# A nanobody against the strand face of a BrnT family toxin

The surface this nanobody covered was mostly beta strand, with arginines set among hydrophobic side chains and a loop and helix alongside. It belonged to a BrnT family toxin from Methanomicrobia. Every structure and binding outcome here was computed, with nothing measured in the lab.

Target sequence: MRIKRLNWDKRNVFHIARHRITVKDVEDACSDRHIARKVRDRYLIYAETKAGRHIFIVLEKTGDNFRPITARDVSESEKKIYKKKMK

Starting nanobody: QVQLVESGGGLVQAGGSLRLSCAASRRLSSLSVVAWFRQAPGKEREFVAKIIIRSGRTTYGDSVKGRFTISRDNAEYLVYLQMDSLKPEDTAVYYCAADSDTQGFIEPELYQYWGQGTQVTVSS

In silico complex, binder last:
Amino acid sequence: MRIKRLNWDKRNVFHIARHRITVKDVEDACSDRHIARKVRDRYLIYAETKAGRHIFIVLEKTGDNFRPITARDVSESEKKIYKKKMK
Amino acid sequence: QVQLVESGGGLVQAGGSLRLSCAASRRLSSLSVVAWFRQAPGKEREFVAKIIIRSGRTTYGDSVKGRFTISRDNAEYLVYLQMDSLKPEDTAVYYCAADSDTQGFIEPELYQYWGQGTQVTVSS
């Protein structure tokens, strides 16, 4: 899935930071190789940061752009499923 | 559309038990997952438990594992949260949530149907 622009505001930056995930982590993950799944008006992103951290990101579409709603580390069970699909 | 209504909240002493109910306006078979979330004052909504409707498989948050049990009734309209060995930190508004399209998510942002919540207060 091509993600050209992410919209950041004080609320979503603060929310994502609770999982020690930065704007840069999300930006890098979305611009690099990732798995995307659409569920209604949400986009579920499974990606790996440059440091090898597996993260899960939820985006909503806002016009031609996307707004990160939440992000977290991928669980061990999710990591097994995700690694199979990336190969 | 599915409407969800929670009941069974109240005041209980630490170490006590409560059973919450979530009544759905449609059969549970029209849903993929039903979950409980909770929110304490000043905190974000926290995942408590979920049940995958088709398989009956359950998942629990780490803070409640071994003390709480999610289940569904045979009439397929009710989901329960049995809460045992309650602690003051379990004090929160408890929400029932459901989704018809996804299974296995712990993010409240991914659930399409929500109840109004029921207050649980655990006194020390």
């Amino acid at each position: 899935m091509r993600i050209k622009r992410l919209n950041w505001d004080k609320r979503n930056v603060f929310h994502i930071a609770r999982h020690r995930i930065t704007v840069k982590d999300v930006e890098d993950a979305c611009s690099d190789r990732h798995i995307a799944r659409k569920v209604r008006d949400r986009y579920l992103i499974y990606a790996e940061t440059k440091a090898g951290r597996h993260i899960f990101i939820v985006l909503e579409k806002t016009g031609d752009n996307f707004r990160p709603i939440t992000a977290r580390d991928v669980s061990e069970s999710e990591k097994k499923i995700y690694k199979k699909k990336m190969k | 559309q599915v409407q969800l209504v929670e009941s069974g909240g109240g005041l209980v002493q630490a170490g006590g038990s409560l059973r919450l109910s979530c009544a759905a306006s449609r059969r549970l078979s029209s849903l993929s997952v039903v979950a409980w979330f909770r929110q304490a004052p000043g905190k974000e909504r926290e995942f408590v438990a979920k049940i995958i409707i088709r398989s009956g498989r359950t998942t629990y948050g780490d803070s409640v594992k071994g003390r709480f049990t999610i289940s569904r009734d045979n009439a397929e309209y009710l989901v329960y949260l049995q809460m045992d060995s309650l602690k003051p930190e379990d004090t929160a508004v408890y929400y029932c949530a459901a989704d018809s399209d996804t299974q296995g998510f712990i993010e409240p942002e991914l659930y399409q149907y929500w109840g109004q919540g029921t207050q649980v207060t655990v006194s020390s």

Numbering runs sequentially along each chain and follows no antibody scheme. The starting design worked mainly through its third binding loop, CDR3, while framework Glu44 met target His15 and Arg18. Each mutant was made from the running best and compared with it.

## CDR3 on the strands

In the E109D variant, the interaction with the target was predicted to be preserved. Binder Glu109 had packed against target Ile69, and aspartate, one methylene shorter, did the same. The contact apparently did not need the extra length. The starting design remained the running best.

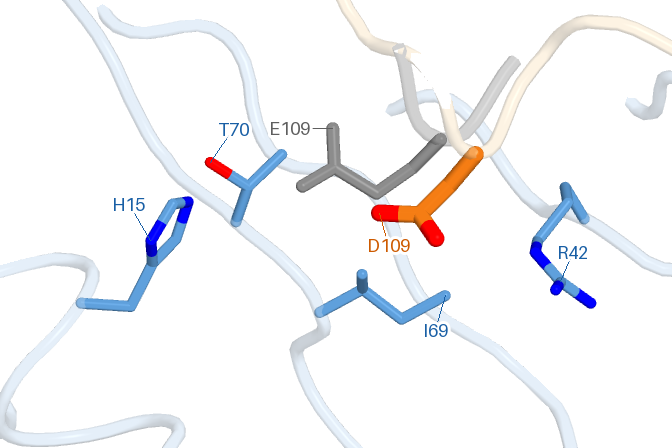
E109D near target His15, Arg42, Ile69 and Thr70, with the old side chain gray, the new one orange and target residues blue. These views use one predicted model apiece and draw its polar contacts as dashes; the discussion ignores those that don't recur across predictions.

The F105V+E107N mutant was dropped, with weaker predicted binding. Binder Phe105 had rested on target Leu44 and Phe56, while Glu107 lay against Phe56 and formed a salt bridge with target Arg72. The mutant could not be placed reliably on the target. Lost hydrophobic reach or lost charge could each have been responsible.

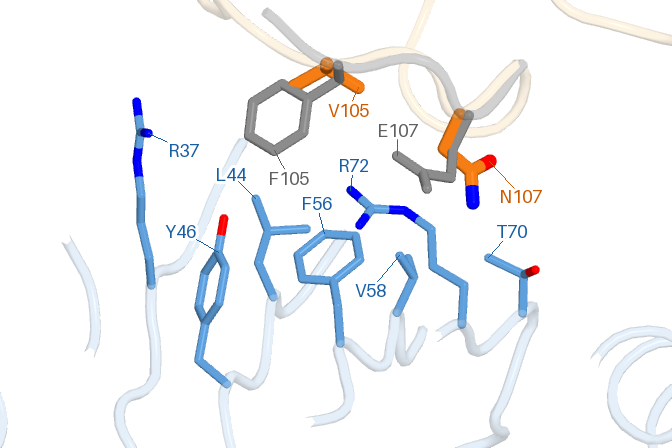
F105V+E107N laid onto the earlier pose, near target Leu44, Phe56 and Arg72.

According to the model, D101N+L110Y decreased binding. Binder Asp101 had paired with target Arg40. Leu110 had made a backbone hydrogen bond to that arginine and nestled among target Arg42, Leu44, Phe56 and Val58. No dependable pose emerged for the mutant. Asparagine removed a charge and tyrosine may have crowded the leucine's site, but the effects could not be separated.

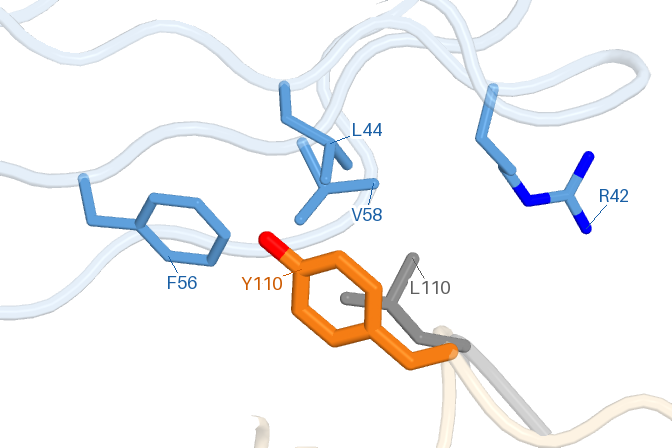
L110Y laid onto the earlier pose, among target Arg42, Leu44, Phe56 and Val58.

Checked in silico, F105Q looked like a wash. Glutamine kept the phenylalanine's packing against target Leu44 and Phe56 and added a hydrogen bond to target Tyr46. An aromatic ring therefore seemed dispensable, although the new bond brought no net gain. Phe105 stayed.

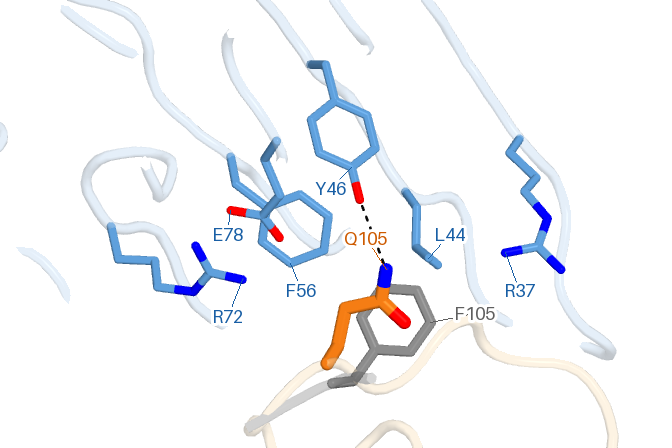
F105Q beside target Leu44, Tyr46 and Phe56.

In the F105A variant, the predicted interaction was weakened, and the substitution was discarded. With only a methyl group where the ring had met target Leu44 and Phe56, the binder's placement became uncertain. Taken with the glutamine and valine mutants, this suggested that position 105 needed enough length to reach the strands.

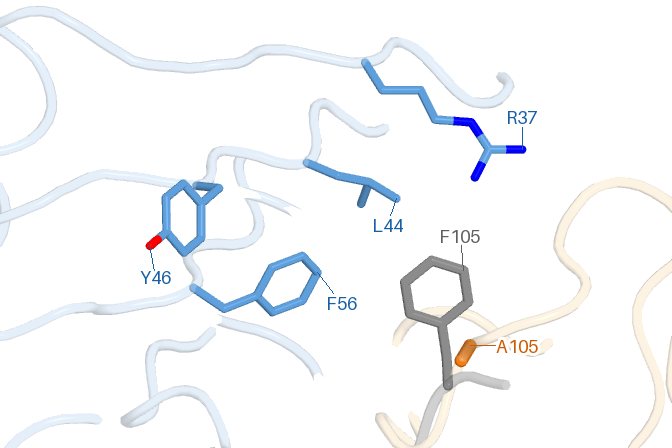
F105A near target Arg37, Leu44, Tyr46 and Phe56.

## CDR2 and the early part of CDR3

The I52R+S100N mutant was a keeper, predicted to bind better, and became the running best. Neither position, 52 in CDR2 or 100 in CDR3, touched the target consistently before or after, but the contacts around them shifted. Binder Asp101 traded its salt bridge with target Arg40 for one with Arg37, and binder Gln103 gained a hydrogen bond to Arg37. Binder Phe105 exchanged target Phe56 for Val39, which binder Thr102 left. The pair may have acted by reshaping CDR3, though neither substitution could be credited alone.

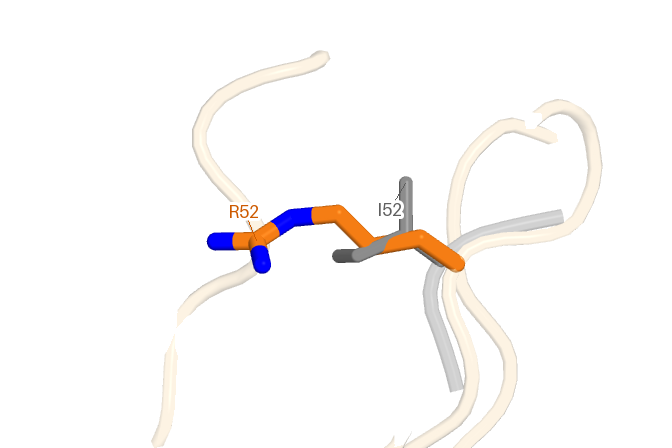
I52R, with no target residue close enough to be drawn.

According to the model, T102K increased binding, and it was carried forward. Neither threonine nor lysine held a steady target contact at this CDR3 position. The neighbouring binder Gln103, however, now packed against Glu78 in a target helix. The benefit was presumably indirect, and the contacts did not reveal how lysine produced it.

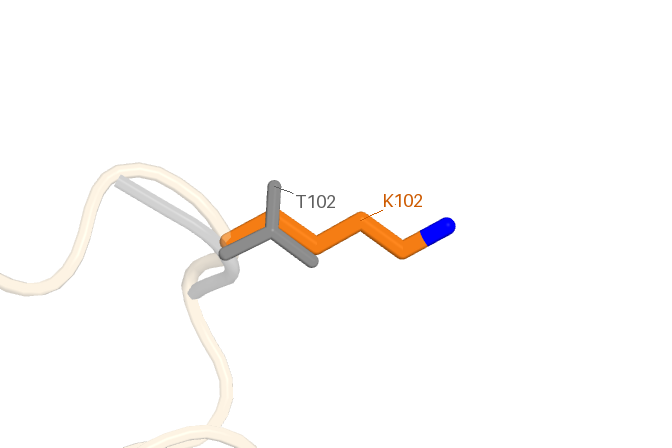
T102K with the old binder laid onto the new pose and no target residue close enough to be drawn.

## Around target Arg37, Arg40 and Arg72

Checked in silico, Q103L+E107D looked like a large downgrade and was set aside. Binder Gln103 had hydrogen-bonded to target Arg37, Glu78 and Tyr82 and packed against Phe56 and Glu78. Leucine, which has no polar side-chain atoms, merely lay against Arg37. Binder Asp107 kept the salt bridge to target Arg72 but lost glutamate's packing on Phe56 and Arg72. Binder Gln112 also lost its hydrogen bond to target Arg40. The missing polar network at 103 was a plausible cause, but this pair could not establish it.

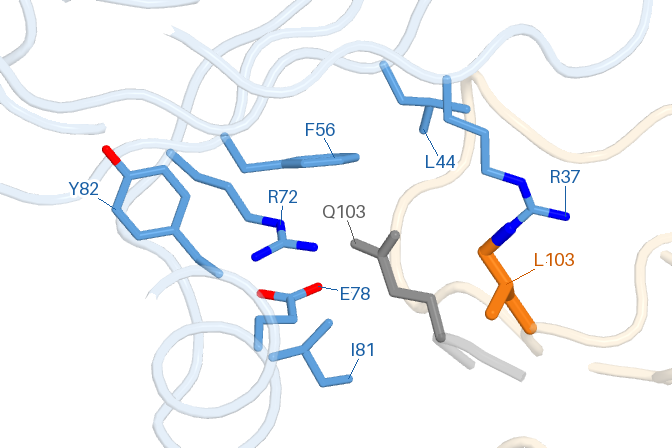
Q103L near target Arg37, Glu78 and Tyr82.

In the Q112V variant, the computed interaction was weakened, so Gln112 was retained. Valine still packed against target Arg40 but could not make the glutamine's hydrogen bond to it. Farther away, binder Gln103 lost its contacts with target Glu78, suggesting that a change at this end of CDR3 could disturb the rest of the loop.

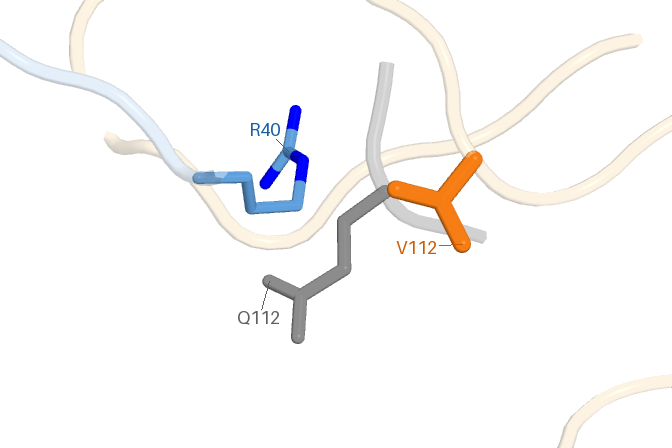
Q112V beside target Arg40.

The V33T+E107D mutant was kept as the new running best, with stronger predicted binding. Position 33, in CDR1, had no lasting target contact as valine or threonine. Binder Asp107 again held the salt bridge to target Arg72 without glutamate's packing, and binder Glu109 gained contact with target Thr70. Which substitution helped was unresolved. Aspartate was evidently acceptable here, which pointed toward Leu103 as the trouble in Q103L+E107D.

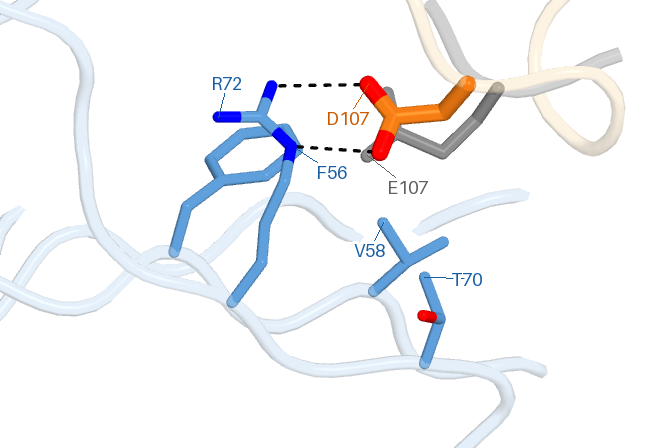
E107D near target Phe56, Thr70 and Arg72.

According to the model, Q103Y+I106D sharply decreased binding, and it was not kept. In the running best, binder Gln103 hydrogen-bonded to target Arg37, Tyr46, Glu78 and Tyr82 and packed against all but the arginine. Tyrosine made none of those bonds and lay against target Arg37 and Ile81, perhaps because its ring was too bulky for the glutamine's place. Binder Ile106 had packed on target Arg72, whereas aspartate found no stable partner despite its complementary charge. Either loss could have mattered.

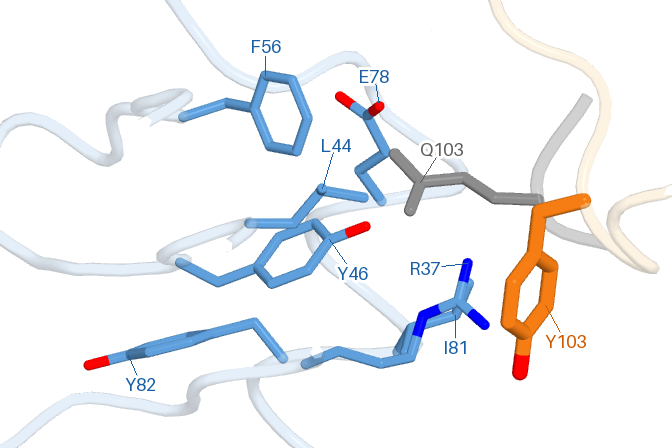
Q103Y near target Arg37, Tyr46, Glu78, Ile81 and Tyr82.

Checked in silico, Q103E+I106Y looked like a steep downgrade and was rejected. Binder Glu103 packed against target Arg37 and formed a salt bridge with it, but gave up Tyr46, Glu78 and Tyr82. Glutamate is shaped like glutamine, yet it lacks the amide hydrogens and would be expected to repel Glu78. Binder Tyr106 lost isoleucine's contact with target Arg72, while binder Phe105 gained one with target Val39. Again, the blame could not be divided.

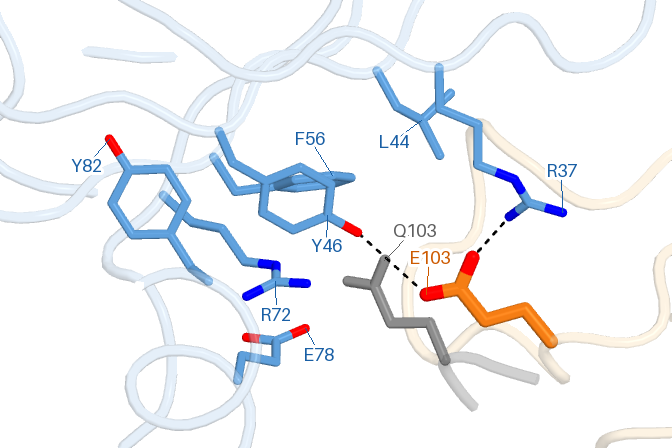
Q103E near target Arg37, Tyr46, Glu78 and Tyr82.

## The CDR3 aspartates and nearby residues

In the D101G variant, the predicted interaction was greatly weakened, and Asp101 stayed. Its salt bridge with target Arg37 disappeared, and glycine only grazed target Arg40. Binder Gln103 also lost hold of target Glu78. The aspartate probably both paired with the arginine and steadied the loop, which glycine would leave more flexible.

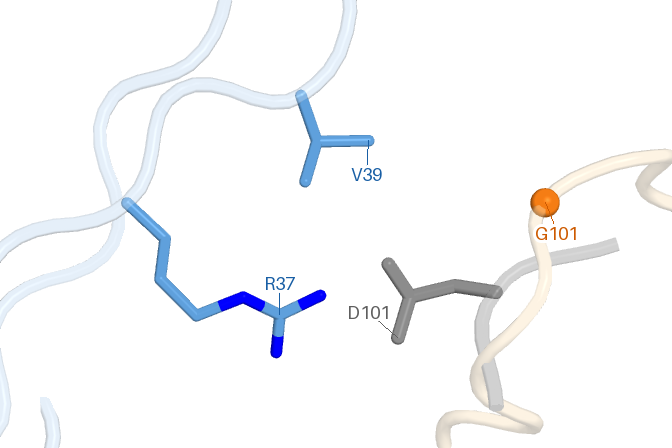
D101G near target Arg37 and Val39.

The D101W mutant was dropped, being predicted to bind far worse. Tryptophan replaced the carboxylate that had paired with target Arg37, and the binder no longer had a trustworthy pose. Since both a tiny and a bulky neutral residue fared badly, as had the pair containing asparagine, the negative charge was the likeliest requirement.

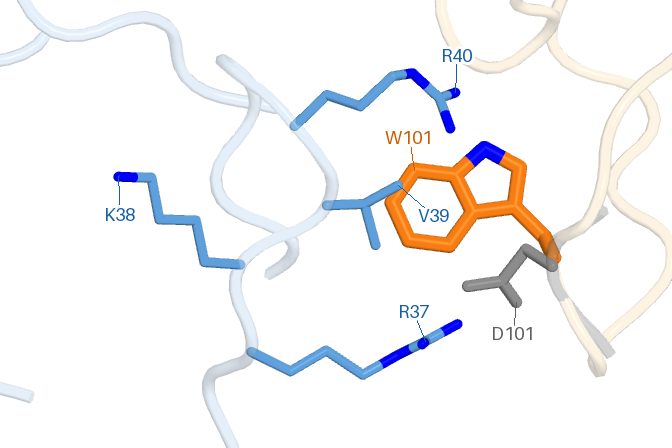
D101W laid onto the earlier pose, near target Arg37, Lys38, Val39 and Arg40.

According to the model, D107H greatly decreased binding, so Asp107 remained. Histidine could not supply the negative charge that had met target Arg72, and the mutant's position on the target was uncertain. Both acids had made this salt bridge, while the histidine and asparagine mutants lost ground, suggesting that charge mattered more than length.

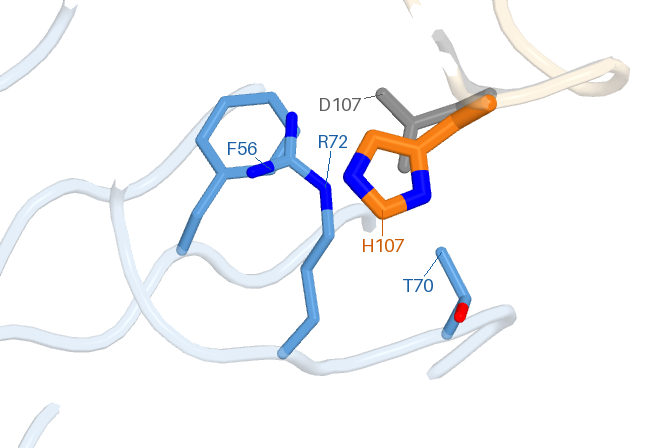
D107H laid onto the earlier pose, near target Phe56, Thr70 and Arg72.

Checked in silico, I106L+Y111F looked like a major downgrade and was not carried forward. Leucine did not keep binder Ile106's packing on target Arg72. Binder Tyr111 had only brushed target Arg40, and phenylalanine made no consistent contact. Binder Gln103 also stopped packing against target Glu78. Moving a methyl branch and removing a hydroxyl might have altered the loop's shape, but these modest contact changes did not fully explain so large a fall.

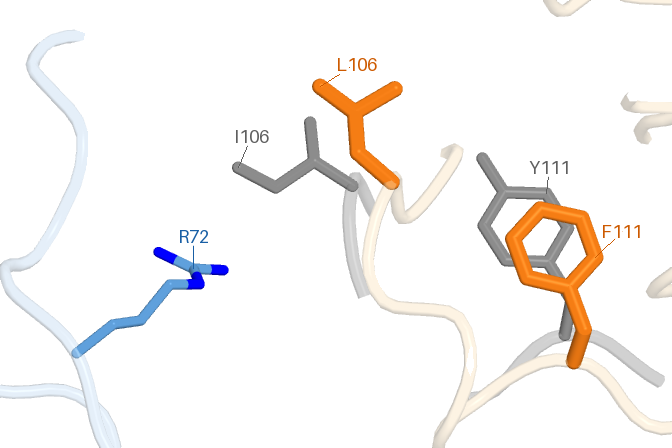
I106L+Y111F, with target Arg72.

## The whole interface

The best design overall was the one reached with V33T+E107D, carrying V33T+I52R+S100N+T102K+E107D relative to the start. It was predicted to bind far better than the starting nanobody, with a confidently modelled interface. Of its substituted residues, only Asp107 touched the target steadily.

Final nanobody: QVQLVESGGGLVQAGGSLRLSCAASRRLSSLSTVAWFRQAPGKEREFVAKIRIRSGRTTYGDSVKGRFTISRDNAEYLVYLQMDSLKPEDTAVYYCAADNDKQGFIDPELYQYWGQGTQVTVSS

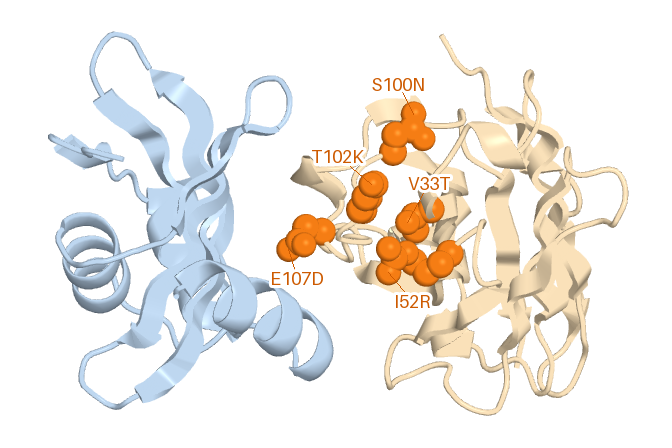
The final complex, with the target pale blue, the binder pale orange and side chains that differ from the start as orange spheres.

## What this target wants from a binder

The predictions favored acidic side chains facing the target's arginines. The evidence was clearest for binder Asp101 at Arg37 and Asp107 at Arg72, where glutamate also served. Binder Asp99 at Arg40 and Glu44 at Arg18 followed the same pattern but were never varied.

They also favored glutamine at binder position 103, able to donate and accept hydrogen bonds among target Arg37, Tyr46, Glu78 and Tyr82. Packing came from binder Leu110 on the target's Leu44, Phe56 and Val58 patch and from Ile106 on Arg72. Positions 103, 106 and 110 were changed only in pairs, so their individual importance remained an inference.

Binder position 105 appeared to need a side chain long enough to reach target Leu44, either phenylalanine or glutamine. Position 109 accepted either acid, and position 112 did better with glutamine than valine beside target Arg40.

The predictions argued against removing the negative charge at 101 or 107, shrinking 105, or giving up the hydrogen-bond network at 103 for packing or a lone salt bridge. They also favored exploring residues just outside the contact surface, such as 102, where a substitution could help without touching the target.